Editing a minibinder against a BsuPI domain protein

The target was an intracellular proteinase inhibitor BsuPI domain-containing protein.

Target sequence, possibly a single domain: MALVGTLDLLTNPDRVSFAFTVENDGDEPVTLSFRDARTADFVVLDGEDERWRWSDEKVFAQMLRSTELVPGDAVTYDGEWSEPEPGTYTAVAILEAEELDCEARAAFSV

Starting binder sequence: GEDYEAGFELDLKNKTARLRVYDPDGEEVYDLRANRVELDDDTLILFFDGFELEFDVEFEGNAIIVYAEDQLRPFGVTDETIVLVRR

Here is the predicted structure of the unmutated complex.
Amino acid sequence: MALVGTLDLLTNPDRVSFAFTVENDGDEPVTLSFRDARTADFVVLDGEDERWRWSDEKVFAQMLRSTELVPGDAVTYDGEWSEPEPGTYTAVAILEAEELDCEARAAFSV
Amino acid sequence: GEDYEAGFELDLKNKTARLRVYDPDGEEVYDLRANRVELDDDTLILFFDGFELEFDVEFEGNAIIVYAEDQLRPFGVTDETIVLVRR
Repeated sequence: MALVGTLDLLTNPDRVSFAFTVENDGDEPVTLSFRDARTADFVVLDGEDERWRWSDEKVFAQMLRSTELVPGDAVTYDGEWSEPEPGTYTAVAILEAEELDCEARAAFSV
Repeated sequence: GEDYEAGFELDLKNKTARLRVYDPDGEEVYDLRANRVELDDDTLILFFDGFELEFDVEFEGNAIIVYAEDQLRPFGVTDETIVLVRR
């Protein structure tokens, strides 16, 4: 498996910003294919319970798109949780490419 | 390729939007954020820094059909409609 994900967060009382970086650590090009405008998703877990999902309150254009990620290249996807409830959580960033899995997790408090 | 594609994301709760435009090779050529959105039964207005885009829309089931041809042609997008759906 060639894709490596990392998740960086910036927290403050009125928002949490997510930056999910997907890097091709392999030695072959990887094609990322998407079936709509959603390229990544972000989930906030309270323990095992899904408290919030970035895509839940959104609509996305239906489109087919692909791009190539050559060895050593990375792409960063971003998201934001506005007006978060205070608490301690786990963030999960998920690549929404067809037939490829990449996730990253980070603990945080807000 | 002369047909660009619009990646359209609309946040219905926070009234924000993101418009990305991709060239035929899949390269992102525009990434525009609207921090104010107005949506009613037949009109969608996106407010960007320094300009606005206004679209006729129709609601159909869980989809919003955006009539985009006139407003997005300057960005190279020639689709008559863009269909927005919940995931």

All structures and effects described here were computed predictions, and none was confirmed by experiment.

The first mutant carried L10G and V85N, together a large setback for predicted binding. In the starting design, binder L10 in strand 1 and V85 in strand 7 made backbone hydrogen bonds with target V59 and F60, respectively, while lying against target V59 and Q62. The mutant could not be placed reliably on the target. Lost hydrophobic contact and weaker strand preference were plausible causes, though neither edit was tested alone. The starting design remained the incumbent, the best design so far.

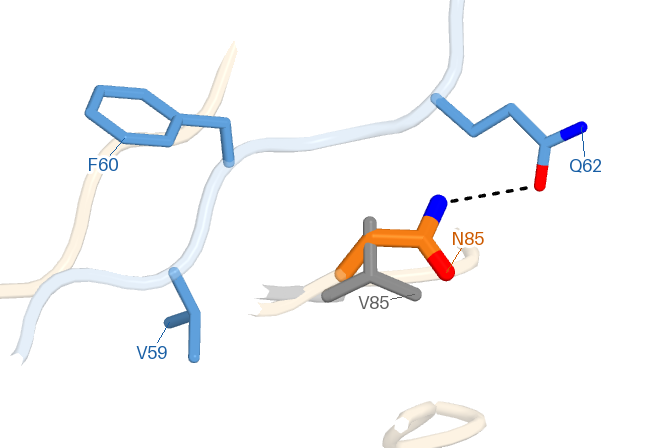
V85N is shown with the old side chain in gray, the new one in orange, and target V59, F60 and Q62 in blue. Throughout, dashed lines are the polar contacts of just the one model drawn; a bond that most other predictions lack is treated as absent in the text.

Binding-wise, the K13H mutant was predicted to be essentially unchanged. Lysine and histidine at this binder loop position both rested against target E57, suggesting that the contact did not need a full positive charge. The incumbent kept its lysine.

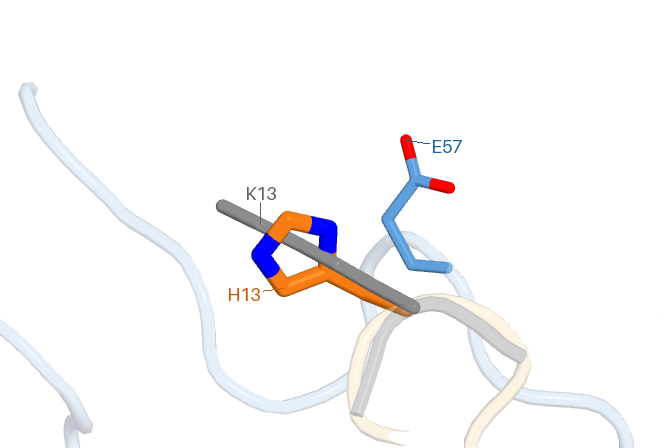
K13H is shown beside target E57.

R18K was expected to weaken binding and was dropped. Binder R18, in strand 2, had formed a salt bridge with target D78. Lysine made no lasting contact, and the bridge from binder R33 to the same aspartate also disappeared. Since the charge was conserved, arginine's longer reach and branched hydrogen-bonding head probably mattered.

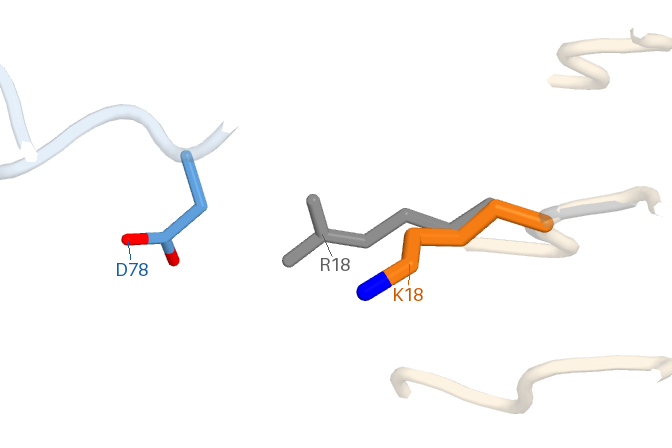
R18K is shown beside target D78.

Y22K left the binder's modelled hold on the target much looser than the incumbent's. Binder Y22, in strand 2, had lain against target M63 and R65, whereas the mutant yielded no trustworthy complex. An aromatic ring suits both methionine and arginine, and lysine may have failed by replacing it with a positive charge beside another.

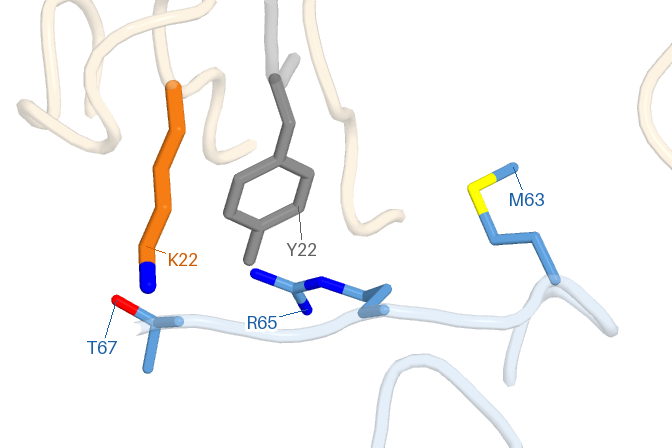
Y22K is shown with target M63, R65 and T67.

The effect of R86V on predicted affinity was detrimental. Binder R86, in the loop after strand 7, had only grazed target D56, E57, K58 and V59, yet with valine the binding arrangement became uncertain. Losing a positive charge near two acidic residues may have contributed, but such light contacts explained little.

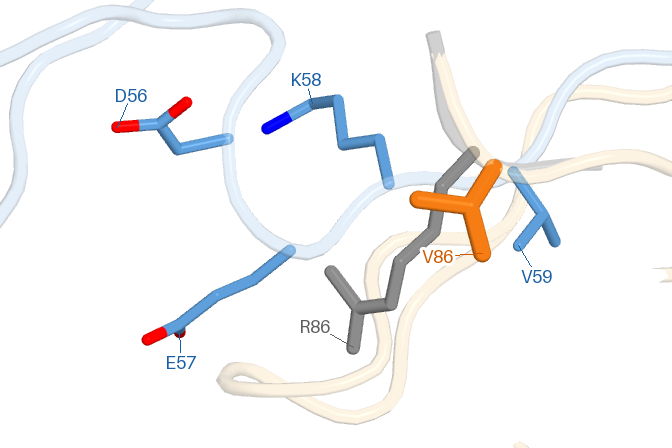
R86V is shown with target D56, E57, K58 and V59.

What A6P and L10V produced together was tighter predicted binding. In binder strand 1, P6 brushed target A61 and M63 as alanine had, and V10 retained both the backbone hydrogen bond and the packing with target V59. Binder L12 and I64 now also met that valine, while binder I82 lost contact with target A61. The smaller residue at position 10 may have let its neighbours close in, although the credit could not be divided. Both edits entered the incumbent.

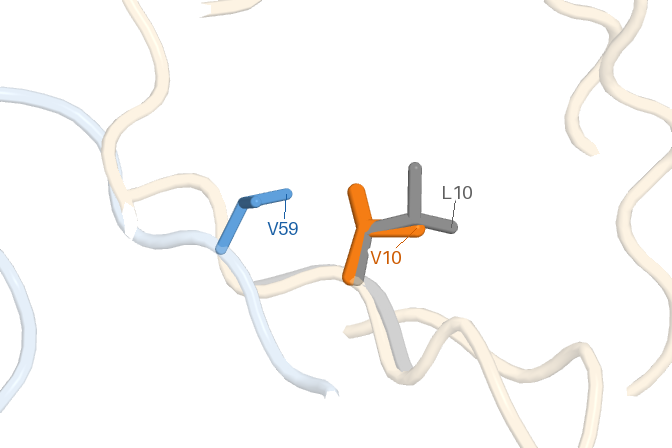
L10V is shown beside target V59.

Introduced into this new incumbent, G26D was a large setback for predicted binding. The backbone of binder loop residue G26 had hydrogen-bonded to target R65, and the mutant had no dependable placement. Aspartate might seem a natural partner for arginine, but glycine permits backbone angles that other residues resist, and this loop may have needed them.

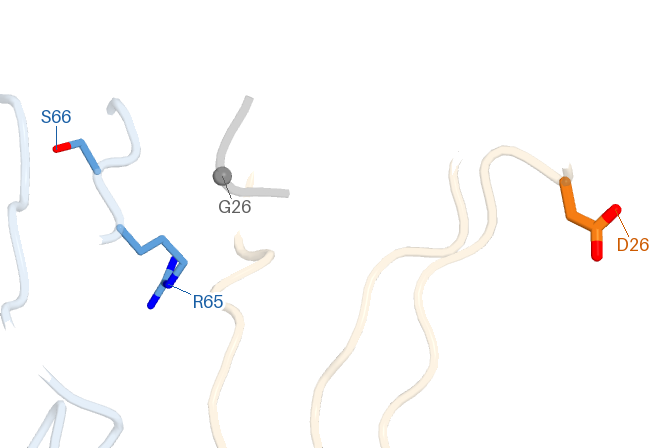
G26D is shown laid onto the earlier design's pose, with target R65 and S66.

The D49P mutant was about unchanged in predicted binding. Neither residue at this binder loop position engaged the target consistently, so the loop apparently tolerated proline without affecting the interface. The edit was not retained.

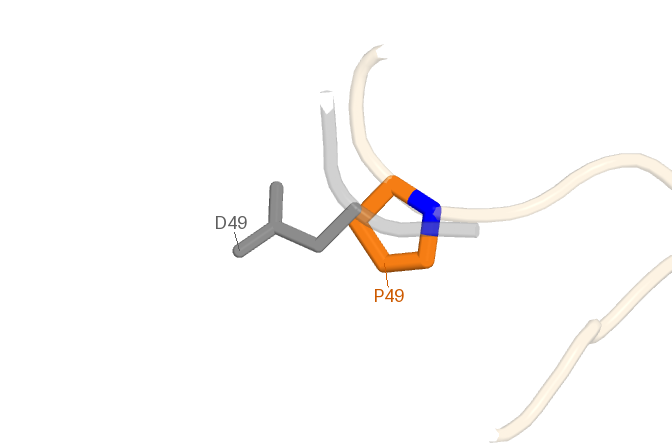
D49P is shown with no target residue close enough to be drawn.

E9G with E27F was expected to weaken binding greatly. Binder E9, in strand 1, had rested against target W54 and F60, while binder loop residue E27 only skimmed target T67. No convincing complex emerged for the mutant. Glycine removed a side chain that covered aromatic surface and may have loosened the strand, but harm from the new phenylalanine could not be excluded.

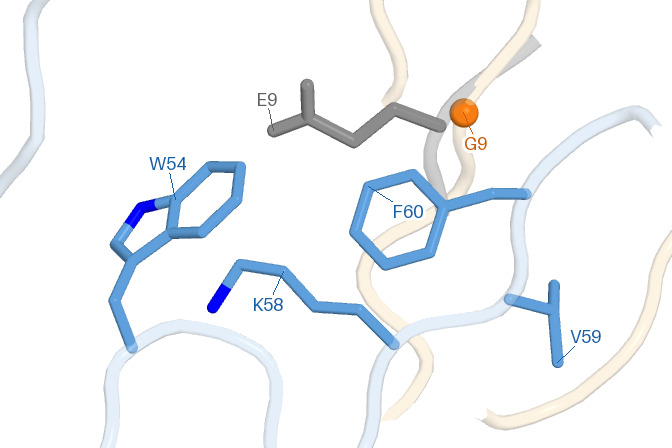
E9G is shown with target W54, K58, V59 and F60.

L84V left the predicted grip far looser than the incumbent's. Binder L84, in strand 7, had spanned target V59, F60 and A61, and with valine the binder could not be positioned with confidence. Valine is hydrophobic and well suited to strands, so its shorter reach was the likely problem.

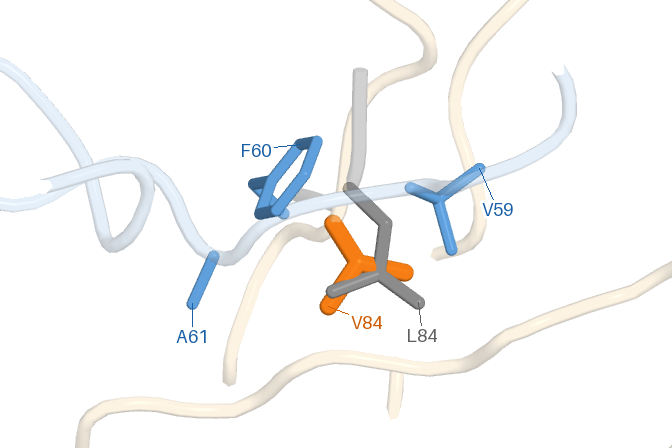
L84V is shown with target V59, F60 and A61.

The joint effect of F8L and T81I on computed affinity was beneficial. Binder L8, in strand 1, preserved the backbone hydrogen bond with target A61, and position 81, in strand 7, had no persistent target contact before or after. Binder I82 regained its contact with target A61. A shift in the binder's own packing might have been responsible, but neither edit was isolated. Both were carried forward.

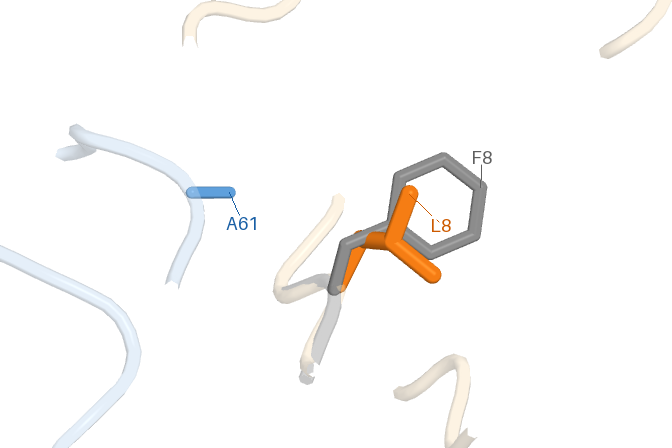
F8L is shown beside target A61.

What V83T produced was tighter modelled binding, and this mutant became the incumbent. In binder strand 7, threonine kept valine's backbone hydrogen bond and packing with target Q62, while binder R87 lost a contact with target F60. A polar side chain of the same branched shape may have suited the neighbouring glutamine, but the contacts themselves did not explain the gain.

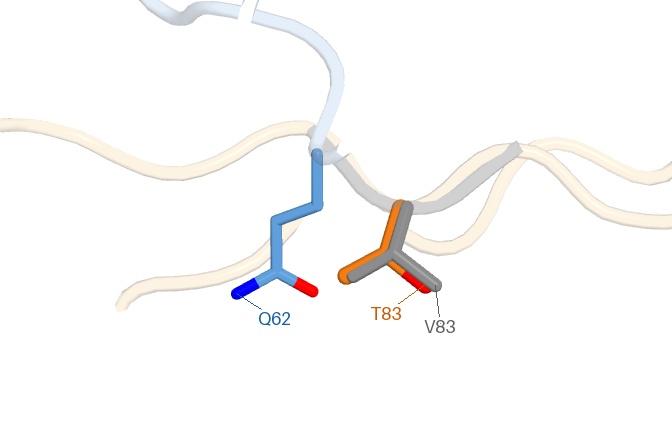
V83T is shown beside target Q62.

Introduced next, E27K was a neutral change for predicted binding and was not kept. The faint contact between this binder loop position and target T67 disappeared. That even a charge reversal made so little difference suggested that the glutamate contributed little.

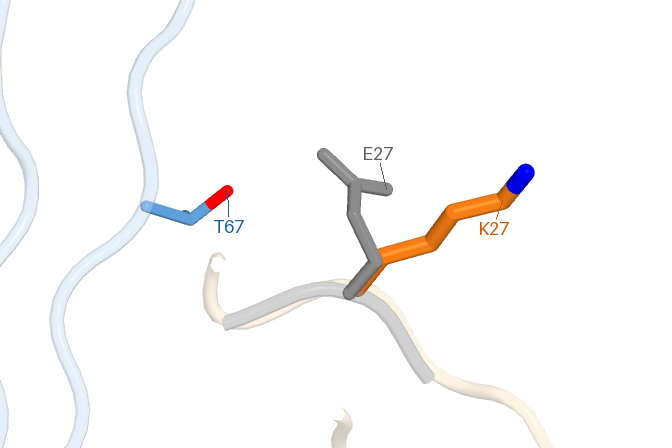
E27K is shown beside target T67.

Binding-wise, the mutant carrying I82M and V85A was predicted to be severely impaired. In binder strand 7, M82 lost isoleucine's contact with target A61, whereas A85 kept the backbone hydrogen bond with target F60 and still touched target Q62. Farther away, binder Y22 left target M63 and gained a hydrogen bond to target R65, while binder G26 lost its bond to that arginine. The disturbance seemed to spread across the interface, and either edit could have caused it.

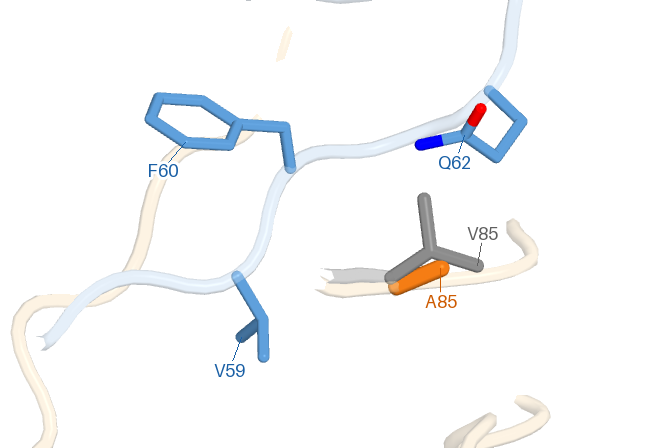
V85A is shown with target V59, F60 and Q62.

G26D, tried on the updated incumbent, was again expected to weaken binding greatly. Binder D26 made no stable target contact, so the backbone hydrogen bond to target R65 was gone. Binder Y22 also lost its packing with target M63 and R65, as did binder T83 with target Q62. New contacts from binder I82 to target M63 and binder R87 to target F60 did not compensate. This supported the inference that glycine held the loop in a useful shape.

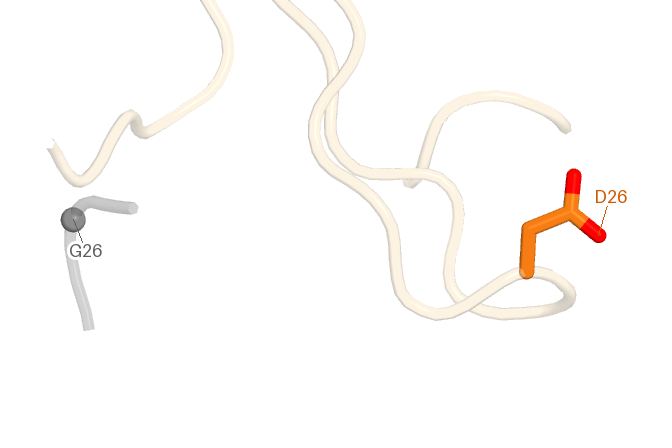
G26D is shown with the old binder laid onto the new pose and no target residue close enough to be drawn.

Y22F left the computed hold looser than the incumbent's and was discarded. The binder's ring still lay against target M63 and R65, but the hydrogen bond from binder G26 to target R65 was lost. Taken with Y22K, this suggested that the ring supplied the packing while the hydroxyl helped maintain the local geometry.

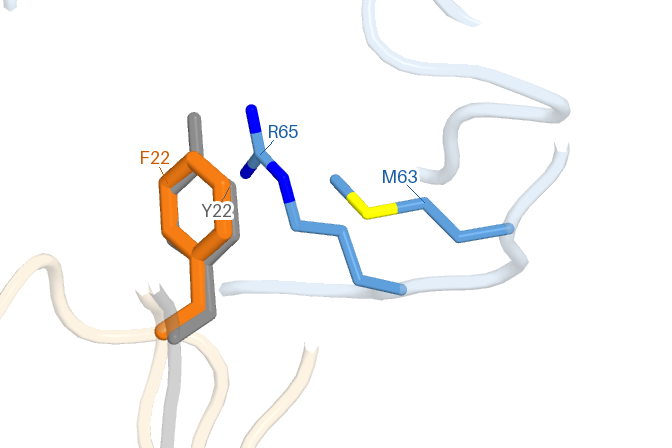
Y22F is shown with target M63 and R65.

The effect of E5L on predicted affinity was beneficial, and the edit was kept. Binder E5, in strand 1, had made only glancing contact with target M63 and L64, whereas leucine settled against target R65. Arginine offers nonpolar surface along its side chain as well as a charge, and leucine probably made use of that surface.

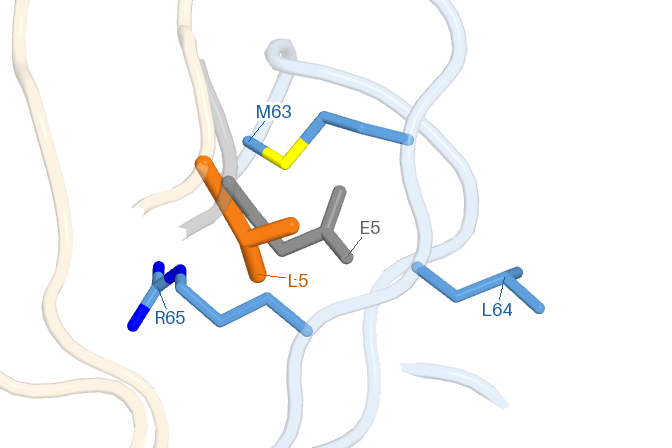
E5L is shown with target M63, L64 and R65.

This last mutant was the best design overall. It carried E5L, A6P, F8L, L10V, T81I and V83T, had a confidently modelled interface, and was predicted to bind far better than the starting design.

Final binder sequence: GEDYLPGLEVDLKNKTARLRVYDPDGEEVYDLRANRVELDDDTLILFFDGFELEFDVEFEGNAIIVYAEDQLRPFGVTDEIITLVRR

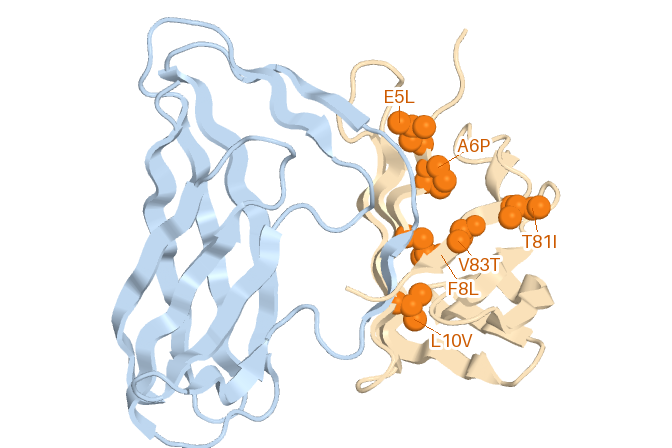
The whole final complex is shown with the target in pale blue, the binder in pale orange, and side chains that differ from the start as orange spheres.

The predictions favored a binder that held target residues E57 to Q62 through backbone hydrogen bonds, made by positions 8, 10 and 12 in and just after strand 1 and by positions 83 and 85 in strand 7. Around target V59, F60 and A61, they favored hydrophobic side chains of the appropriate size: binder V10, L12, I82 and especially L84. Binder E9 covered target W54 and F60, while T83 and V85 met target Q62, with threonine preferred over valine at 83.

Near target R65, the preferred binder residues were leucine at 5, tyrosine at 22 and glycine at 26. Salt bridges completed the interface, joining binder D11 to target K58 and binder R18, R20 and R33 to target D78. Binder positions 13, 27 and 49 tolerated the single edits tried.

The predictions argued against shortening binder L84, putting aspartate at 26, or replacing R86 with valine, and even the conservative R18K and Y22F carried a cost. Glycine at 9 or 10, methionine at 82, and alanine or asparagine at 85 also looked unfavorable, although each was seen only alongside another edit.